# Tuning a nanobody against a Rhizobium helix-turn-helix protein

The target was an HTH cro/C1-type domain-containing protein from Rhizobium.

Target sequence: MHVFRLPKGALIDMNMVSKIAKSPVAPSVGALLAEARLARGYSLDDVAETTGLTVAEVAALENDADFDASRIRRTASALGILEKICDAPR

Starting nanobody, numbered sequentially rather than by an antibody scheme: QVQLVESGGGLVQAGGSLRLSCAASGFTGDILEMAWFRRAPGKEREFVAAIRWSEGRTFYTDSVKGRFTISRDHAKNTVSLQMNSLRPEDTAVYYCATDPSNTGRLYWGQGTRVTVSA

Predicted structure:
Amino acid sequence: MHVFRLPKGALIDMNMVSKIAKSPVAPSVGALLAEARLARGYSLDDVAETTGLTVAEVAALENDADFDASRIRRTASALGILEKICDAPR
Amino acid sequence: QVQLVESGGGLVQAGGSLRLSCAASGFTGDILEMAWFRRAPGKEREFVAAIRWSEGRTFYTDSVKGRFTISRDHAKNTVSLQMNSLRPEDTAVYYCATDPSNTGRLYWGQGTRVTVSA
């Protein structure tokens, strides 16, 4: 069964995601997700199972190859970093 | 049985360099990812660097960006960590980890000690 459960309800604004992804001095969304997963010692399979995504979909988010707001939000929530993703300026 | 063997640790002065290696064997699925973590005395284990095995995408914790480089050798199933511009705060036991498919978890080596003297 799933290793972690997180509260629902937080929304990631696609504009905030775009600003993070475009900043040359800030970590990318994919890097934030990967670092959070690795810091917790979780496998790609663990995150895929918890989020309902495939391993390939989780990897694509971490590689900055997928910027879908819903998949980012679910993955960030599962990793407990939704506020980091939402802290983009304006 | 998955086995990870780290090597390359040692004593080095600040500003120096070391290259760590980790050889993986005994896994039954594809390697998805290999990573380096470290544990400093009195601290929790922290992520250092990772490489996605097939795509080659790399990830680094902020404190090592620009100083450390992770790389892989498919033929030898080996990951390496080139550590440049070492600082005393890099002193830790460095652990190799791998994420093989169909296992659902990371596997860990026994670690190699790096000491950076002022």

Nothing here was measured: every structure and every effect on binding is a prediction.

## CDR2 and its neighbour CDR1

The Glu55→Asp replacement seemed to hurt predicted binding badly. In the starting design, Glu55 sat in the binder's CDR2 loop and only grazed the target's Ala59 and Asn63. Aspartate keeps the negative charge on a side chain one carbon shorter, yet the binder could no longer be placed reliably on the target. Such light contacts did not explain so large a loss, and the start remained the working design.

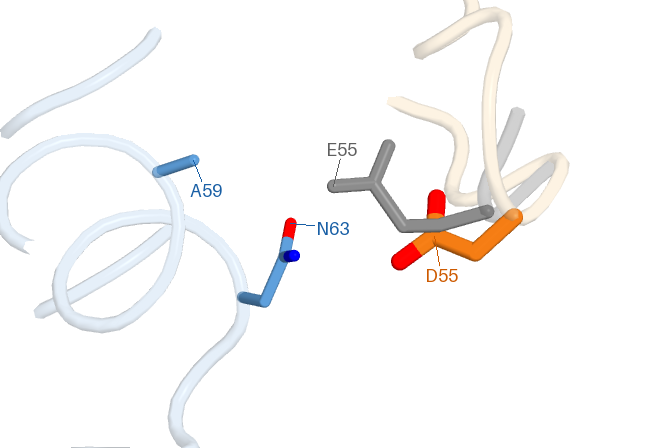
Glu55→Asp laid onto the earlier design's pose, with the old side chain in gray, the new one in orange and the target's Ala59 and Asn63 in blue. Here and below, any dashes link polar atoms that lie close in one sampled model; the text follows the consensus of the predictions, so the two can differ.

When the binder carried Glu33→Met/Ser54→Asp/Glu55→Asp, its predicted affinity fell steeply. Glu33, in CDR1, had formed a salt bridge with the target's Arg37 while lying near the like charge of its Glu62. Ser54, in CDR2, had made no lasting contact. The variant had no dependable pose, and because it included Asp55, already damaging alone, it said little about the other two replacements. None was kept.

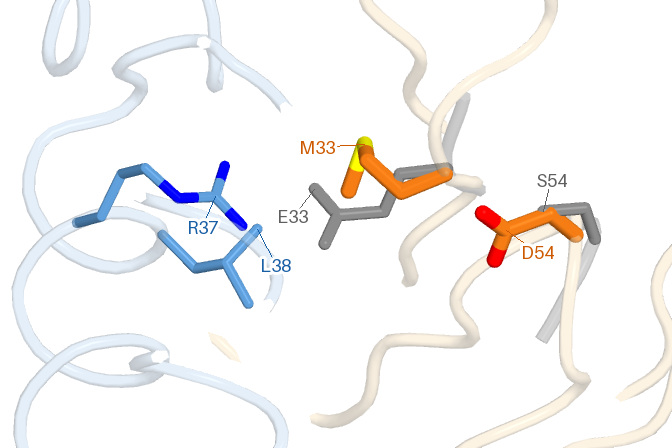
Glu33→Met and Ser54→Asp laid onto the earlier design's pose, with the target's Arg37 and Leu38.

## CDR3 and the target's loop-to-helix junction

Per the model, binding after Asp99→Glu moved sharply upward relative to the working design. Asp99, in CDR3, had rested against the target's Ser43 and hydrogen-bonded to the backbone of Leu44, but its charge lay close to that of the target's Asp45. Glu99 lay against both Ser43 and Leu44 and hydrogen-bonded to the backbones of Leu44 and Asp45, without the charge conflict. The binder's Arg52 also gained a hydrogen bond to the backbone of the target's Ala59.

Here the target passes from a loop into a helix, and the first turn of a helix typically exposes backbone NH groups that suit a carboxylate. The extra carbon probably let the acid reach them more comfortably. This variant became the working design.

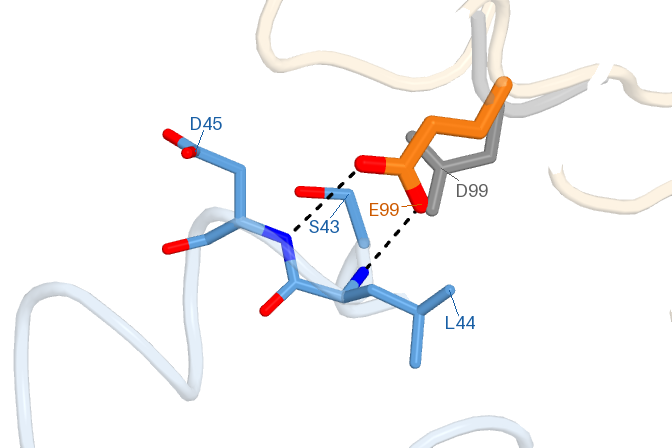
Asp99→Glu with the target's Ser43, Leu44 and Asp45, the old binder laid onto the new pose.

The binder was next changed by Glu99→Trp/Gly104→Leu/Leu106→Tyr, and what followed for modelled binding was severe impairment. All three CDR3 residues had met the same stretch of target: Glu99 bonded to its backbone, Gly104 used its own backbone to hydrogen-bond with Ser43, and Leu106 leaned on Gly41 and Ser43. No convincing complex emerged afterward. Three bulkier side chains may have overfilled a close fit while removing the carboxylate, but their effects could not be separated. The design was dropped.

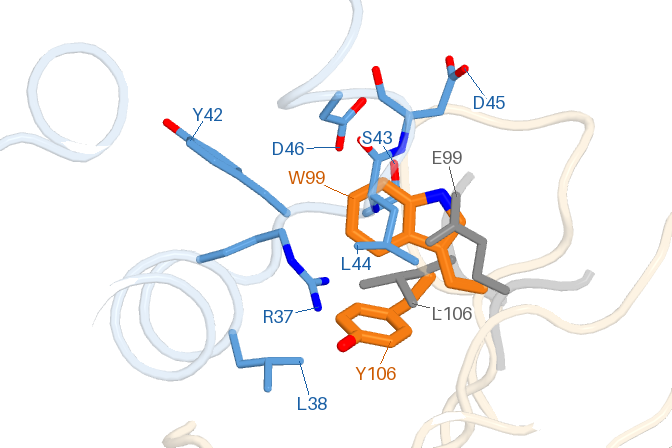
Glu99→Trp and Leu106→Tyr laid onto the earlier design's pose, with the target's Arg37, Leu38 and Tyr42 through Asp46.

Introducing Glu99→Lys alone gave a large decline in predicted binding. Lysine is long and flexible, but its positively charged tip cannot accept hydrogen bonds from the target's Leu44 and Asp45 backbone as glutamate had. The binder found no well-defined position, which suggested that length was useful here only with the appropriate chemistry at its end. Glu99 stayed.

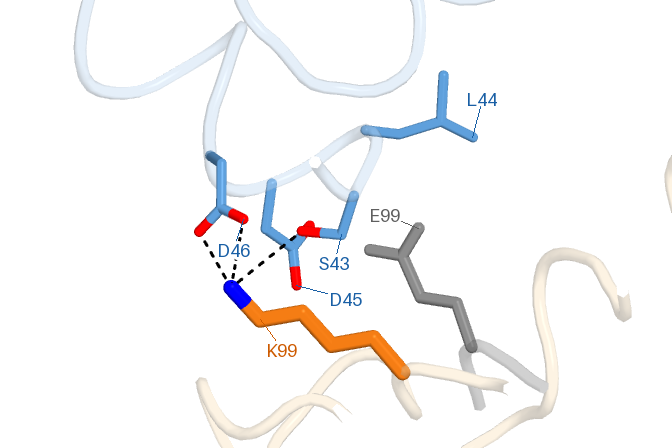
Glu99→Lys with the target's Ser43, Leu44, Asp45 and Asp46.

## CDR2 against the target's helices

A quick look at Arg52→Gln suggested serious harm to computed binding. Arg52, in CDR2, had stretched across the target's Leu44 and Ala59, formed a salt bridge with Glu62, and hydrogen-bonded to Asn63 and the Ala59 backbone. Glutamine, shorter and neutral, left no trustworthy pose. Arginine's reach and polar contacts apparently outweighed the cost of sitting near the target's positively charged Arg37, and it was retained.

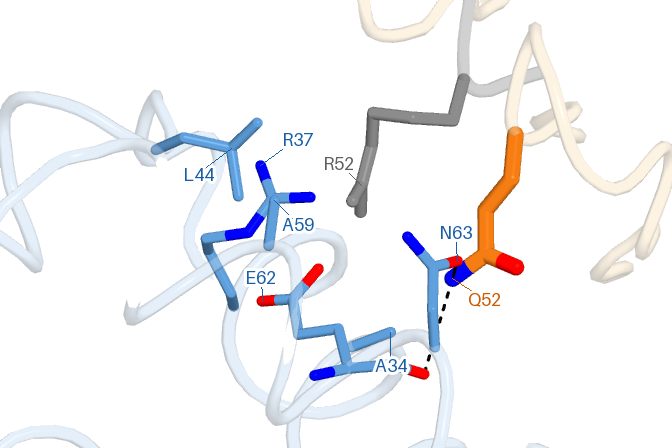
Arg52→Gln with the target's Ala34, Arg37, Leu44, Ala59, Glu62 and Asn63.

The Phe59→Val replacement appeared to weaken predicted binding. The ring of Phe59, in CDR2, had covered the target's Ala31, Ala34 and Glu62, spanning separate helices. Valine touched Ala34 and Glu35 instead, and a new contact between the binder's framework residue Phe47 and the target's Glu35 did not make up the difference. A small branched side chain probably could not cover the same surface as a broad ring, so Phe59 remained.

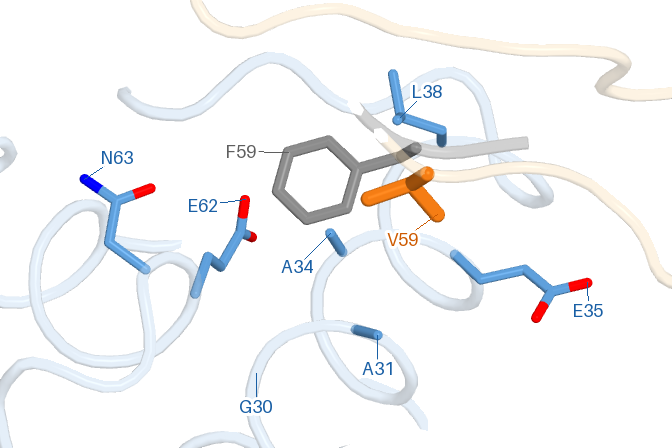
Phe59→Val with the target's Gly30, Ala31, Ala34, Glu35, Leu38, Glu62 and Asn63.

When the binder carried Glu55→Asp again, now alongside Glu99, its expected affinity dropped far below the working design's. In this background Glu55 had hydrogen-bonded to the target's Asn63, whereas the aspartate variant had no reliable placement. Shorter reach might have cost that bond, but this was at best a partial explanation, since the same replacement had also done badly when the contact was faint. Glu55 was kept.

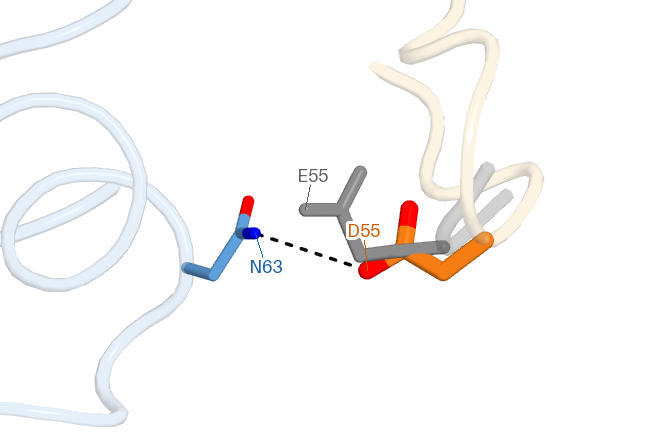
Glu55→Asp with the target's Asn63.

## The rim of the interface and the Leu38 patch

According to the model, binding after Leu106→Ile moved steeply downward. Leu106, in CDR3, had nestled against Gly41 and Ser43 in the target's loop, and with isoleucine no clear binding arrangement remained. The two residues are equal in size and similarly greasy, but isoleucine branches closer to the backbone. Shape therefore seemed to matter, either for the fit or for the conformation of CDR3. Leucine stayed.

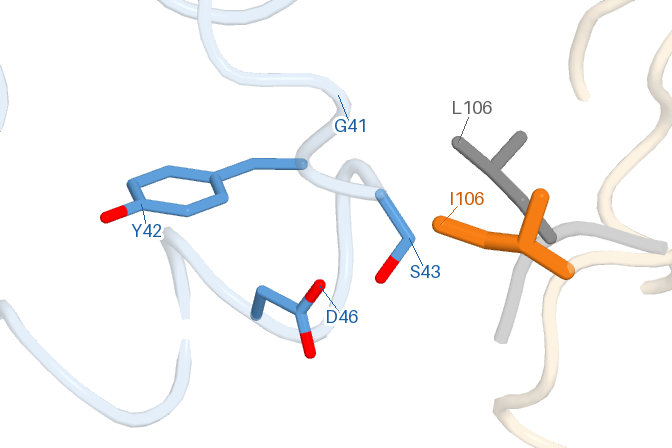
Leu106→Ile laid onto the earlier design's pose, with the target's Gly41, Tyr42, Ser43 and Asp46.

The binder was then changed by Glu33→Met/Arg57→Leu/Asn102→Ser, and what followed was an enhancement of predicted binding. Met33 gave up the salt bridge to the target's Arg37, escaped the like charge of Glu62 and settled against Leu38. Arg57, in CDR2, had hydrogen-bonded to the target's Ser28 and Asn63 backbone and paired with its Asp64, while Leu57 held no steady contact. Position 102, in CDR3, had no lasting contact before or after.

The pose shifted as well. The binder's Phe59 gained contact with the target's Glu35 and Leu38, and its Arg52 bonded to the Glu62 backbone and no longer sat close to Arg37. Meanwhile the binder's Leu32 and Phe37 lost their packing against the target's Leu44 and Leu38, respectively. Less charge repulsion and a rearranged hydrophobic patch may have outweighed the lost salt bridges, although no single replacement could be credited. All three entered the working design.

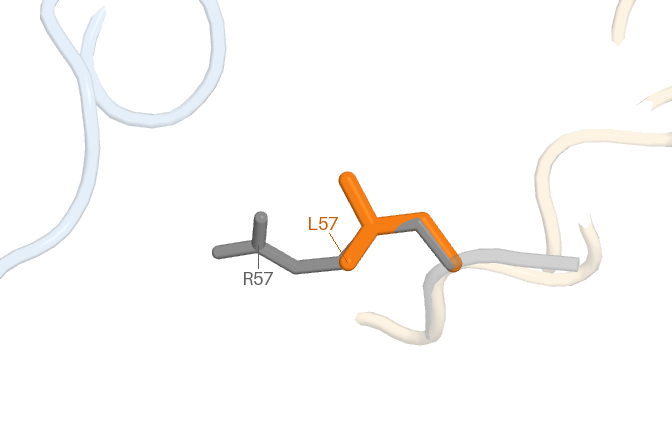
Arg57→Leu, the old binder laid onto the new pose, with no target residue close enough to be drawn.

Introducing Thr103→Glu brought a large fall in modelled binding. Thr103, in CDR3, had only brushed the target's Asp45 and Val55, and glutamate found no stable partner. The losses appeared nearby: the binder's Glu99 lost its hydrogen bond to the target's Leu44 backbone, and the binder's Arg105 lost its packing and salt bridge with Asp45. An added negative charge near Asp45 plausibly unsettled the loop. Threonine was retained.

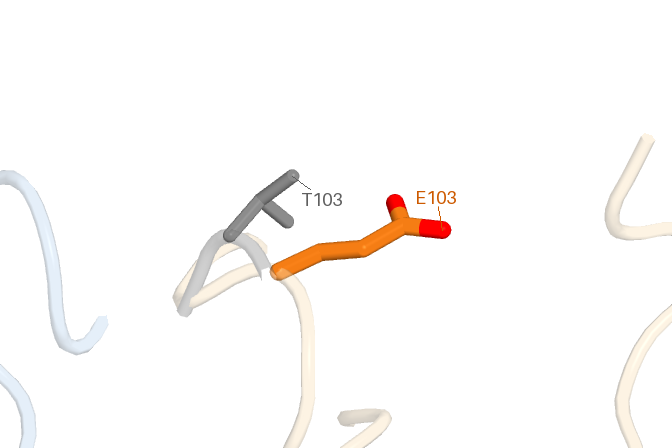
Thr103→Glu, with no target residue close enough to be drawn.

In brief, Phe59→Met seemed to hurt predicted binding a great deal. Methionine still touched the target's Ala34, Glu35 and Leu38 but no longer reached Ala31. Elsewhere in the binder, Phe37 regained contact with Leu38, Ala50 lost it, and Arg105 lost its salt bridge to the target's Asp45. As with valine, hydrophobic character alone appeared to be a poor substitute for the flat ring. The working design was unchanged.

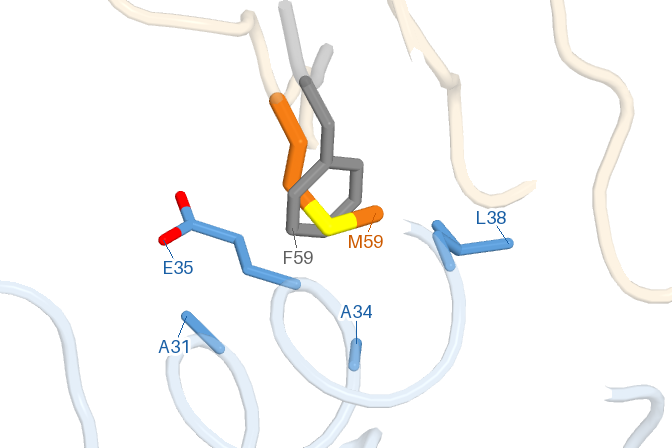
Phe59→Met with the target's Ala31, Ala34, Glu35 and Leu38.

The Glu55→His/Phe59→Tyr/Thr103→Met combination appeared to damage computed binding severely. By this stage Glu55 had no persistent contact and Thr103 only a glancing one, while Phe59 lay across the target's Ala31, Ala34, Glu35 and Leu38. The variant could not be positioned with confidence. Tyrosine's hydroxyl may have fitted that largely nonpolar patch poorly, but both other positions had already proved sensitive, so the cause stayed open. None was carried forward.

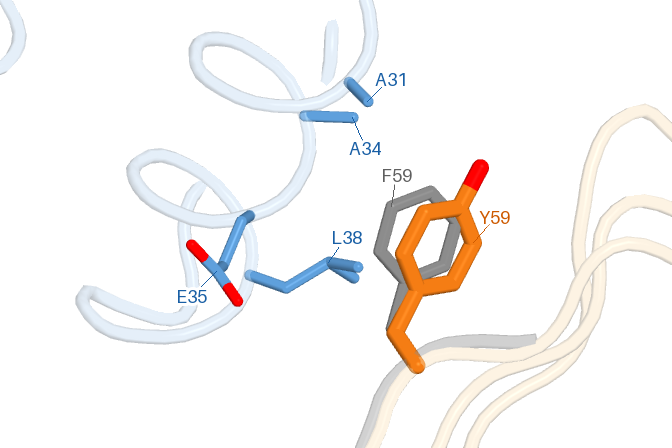
Phe59→Tyr laid onto the earlier design's pose, with the target's Ala31, Ala34, Glu35 and Leu38.

## Around the target's Leu44, Asp45 and Glu62

When the binder carried Leu32→Tyr, its predicted affinity rose. Leu32, in CDR1, had scarcely reached the target's Leu44 in the shifted pose. Tyrosine pressed against both Leu44 and Ala59 and hydrogen-bonded to Glu62. That chemistry seemed well matched to the site, with a ring for the nonpolar surface and a hydroxyl for the acid beside it. Tyr32 joined the working design.

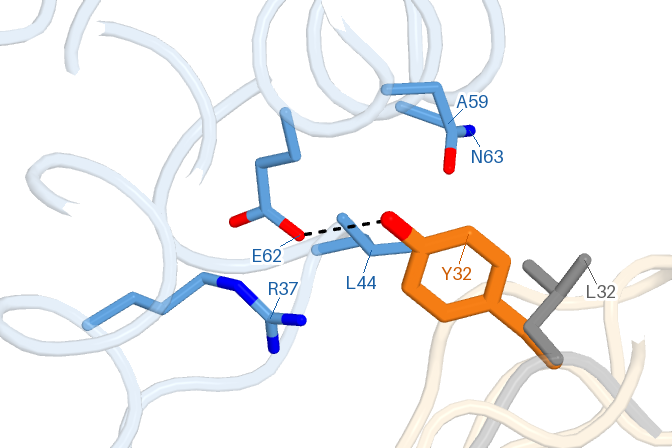
Leu32→Tyr with the target's Arg37, Leu44, Ala59, Glu62 and Asn63.

Per the model, Tyr32→His/Phe59→Leu/Glu99→Asp sent binding far below that of the working design. His32 kept tyrosine's partners and added a hydrogen bond to the target's Asn63. Leu59, however, lost the target's Leu38, and Asp99 preserved the salt bridge that Glu99 by now made with the target's Arg37 but lost the bond to the Leu44 backbone.

The pose moved, with the binder's Met33 and Ala50 leaving Leu38 as Phe37 met it, and its Arg52 trading a hydrogen bond to Asn63 for a salt bridge to Asp64. Poorer cover of Leu38 and the shorter acid were plausible causes, though neither was isolated. The design was set aside.

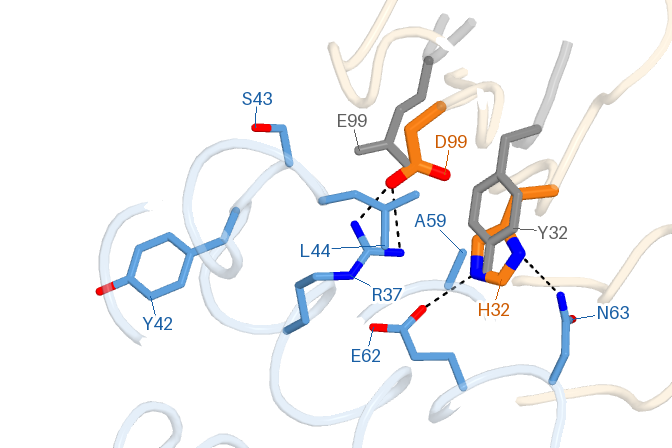
Tyr32→His and Glu99→Asp with the target's Arg37, Tyr42, Ser43, Leu44, Ala59, Glu62 and Asn63.

The binder was altered by Tyr32→Trp/Arg52→Asn/Leu106→Val, and the predicted consequence was heavily impaired binding. Tyr32 had bonded to the target's Glu62, Arg52 to its Asn63 and Glu62 backbone, and Leu106 had rested on its Ser43. With a larger ring at the first position and shorter side chains at the others, no credible pose remained. The result echoed earlier losses at positions 52 and 106, leaving tryptophan's own effect unknown. All three were discarded.

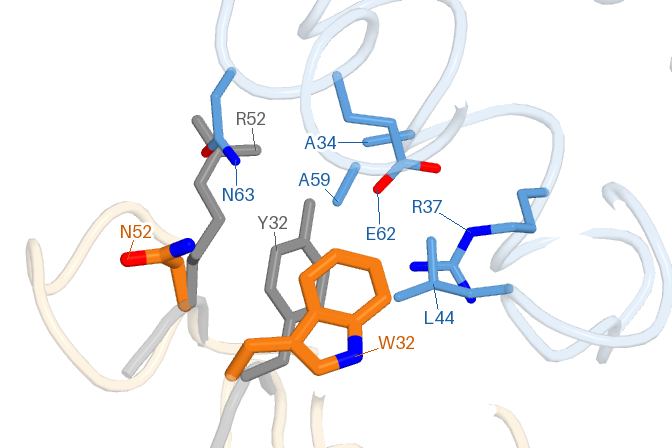
Tyr32→Trp and Arg52→Asn laid onto the earlier design's pose, with the target's Ala34, Arg37, Leu44, Ala59, Glu62 and Asn63.

Introducing Arg105→Ala gave essentially no shift in predicted binding. In the working design this CDR3 arginine lay against the target's Asp45 without its earlier salt bridge, and alanine just skimmed Ser43 and Asp45. The long side chain apparently contributed little in this background. The working design kept Arg105.

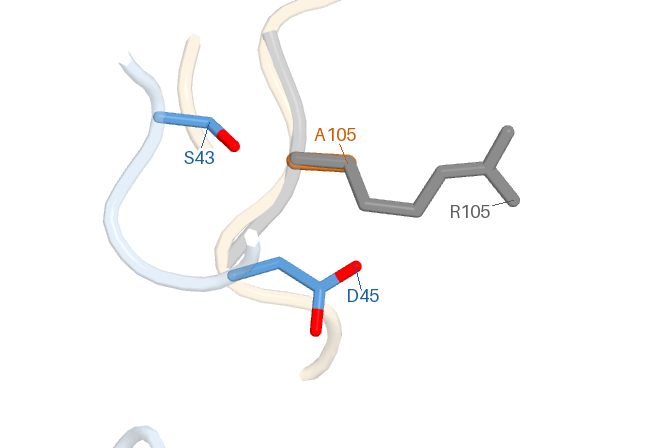
Arg105→Ala with the target's Ser43 and Asp45.

## The interface as a whole

The highest-ranked design carried Leu32→Tyr/Glu33→Met/Arg57→Leu/Asp99→Glu/Asn102→Ser. It was predicted to bind far better than the start, with a confidently modelled interface.

Final sequence: QVQLVESGGGLVQAGGSLRLSCAASGFTGDIYMMAWFRRAPGKEREFVAAIRWSEGLTFYTDSVKGRFTISRDHAKNTVSLQMNSLRPEDTAVYYCATEPSSTGRLYWGQGTRVTVSA

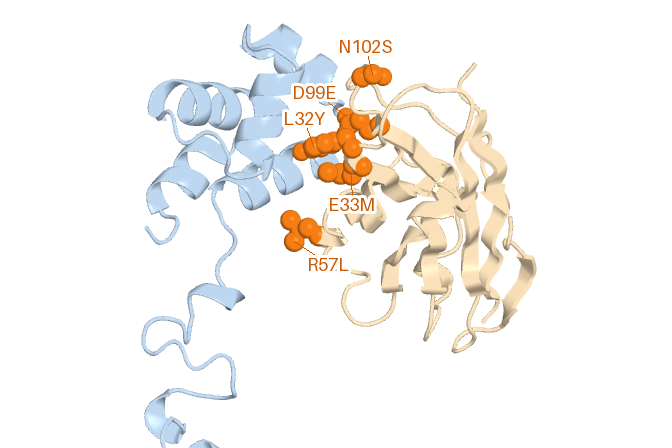
The whole final complex, with the target in pale blue, the binder in pale orange and the side chains that differ from the start as orange spheres.

At the target's loop-to-helix junction, the predictions favored glutamate at binder position 99, long enough to bond to the Leu44 backbone while pairing with Arg37. Beside it, the backbone of the binder's Gly104 bonded to the target's Ser43, Leu44 and Asp45, and leucine at 106 fitted against Ser43.

On the helices, they favored a hydrophobic cover for the target's Leu38, supplied by the binder's Met33, Phe47, Ala50 and Phe59, with the Phe59 ring extending to Ala31. They also favored tyrosine at 32, to combine packing with a hydrogen bond to the target's Glu62, and arginine at 52, to reach Asn63 and the Glu62 backbone. The binder's Met33, Leu57 and Ser102 were supported only as a group, and its Arg105 looked dispensable.

The replacements to avoid, by these predictions, were a shorter acid or lysine at 99, glutamine at 52, valine or methionine at 59, isoleucine at 106, glutamate at 103 and aspartate at 55. Several of those look conservative on paper, but in the models this target was as particular about a side chain's reach and shape as about its charge.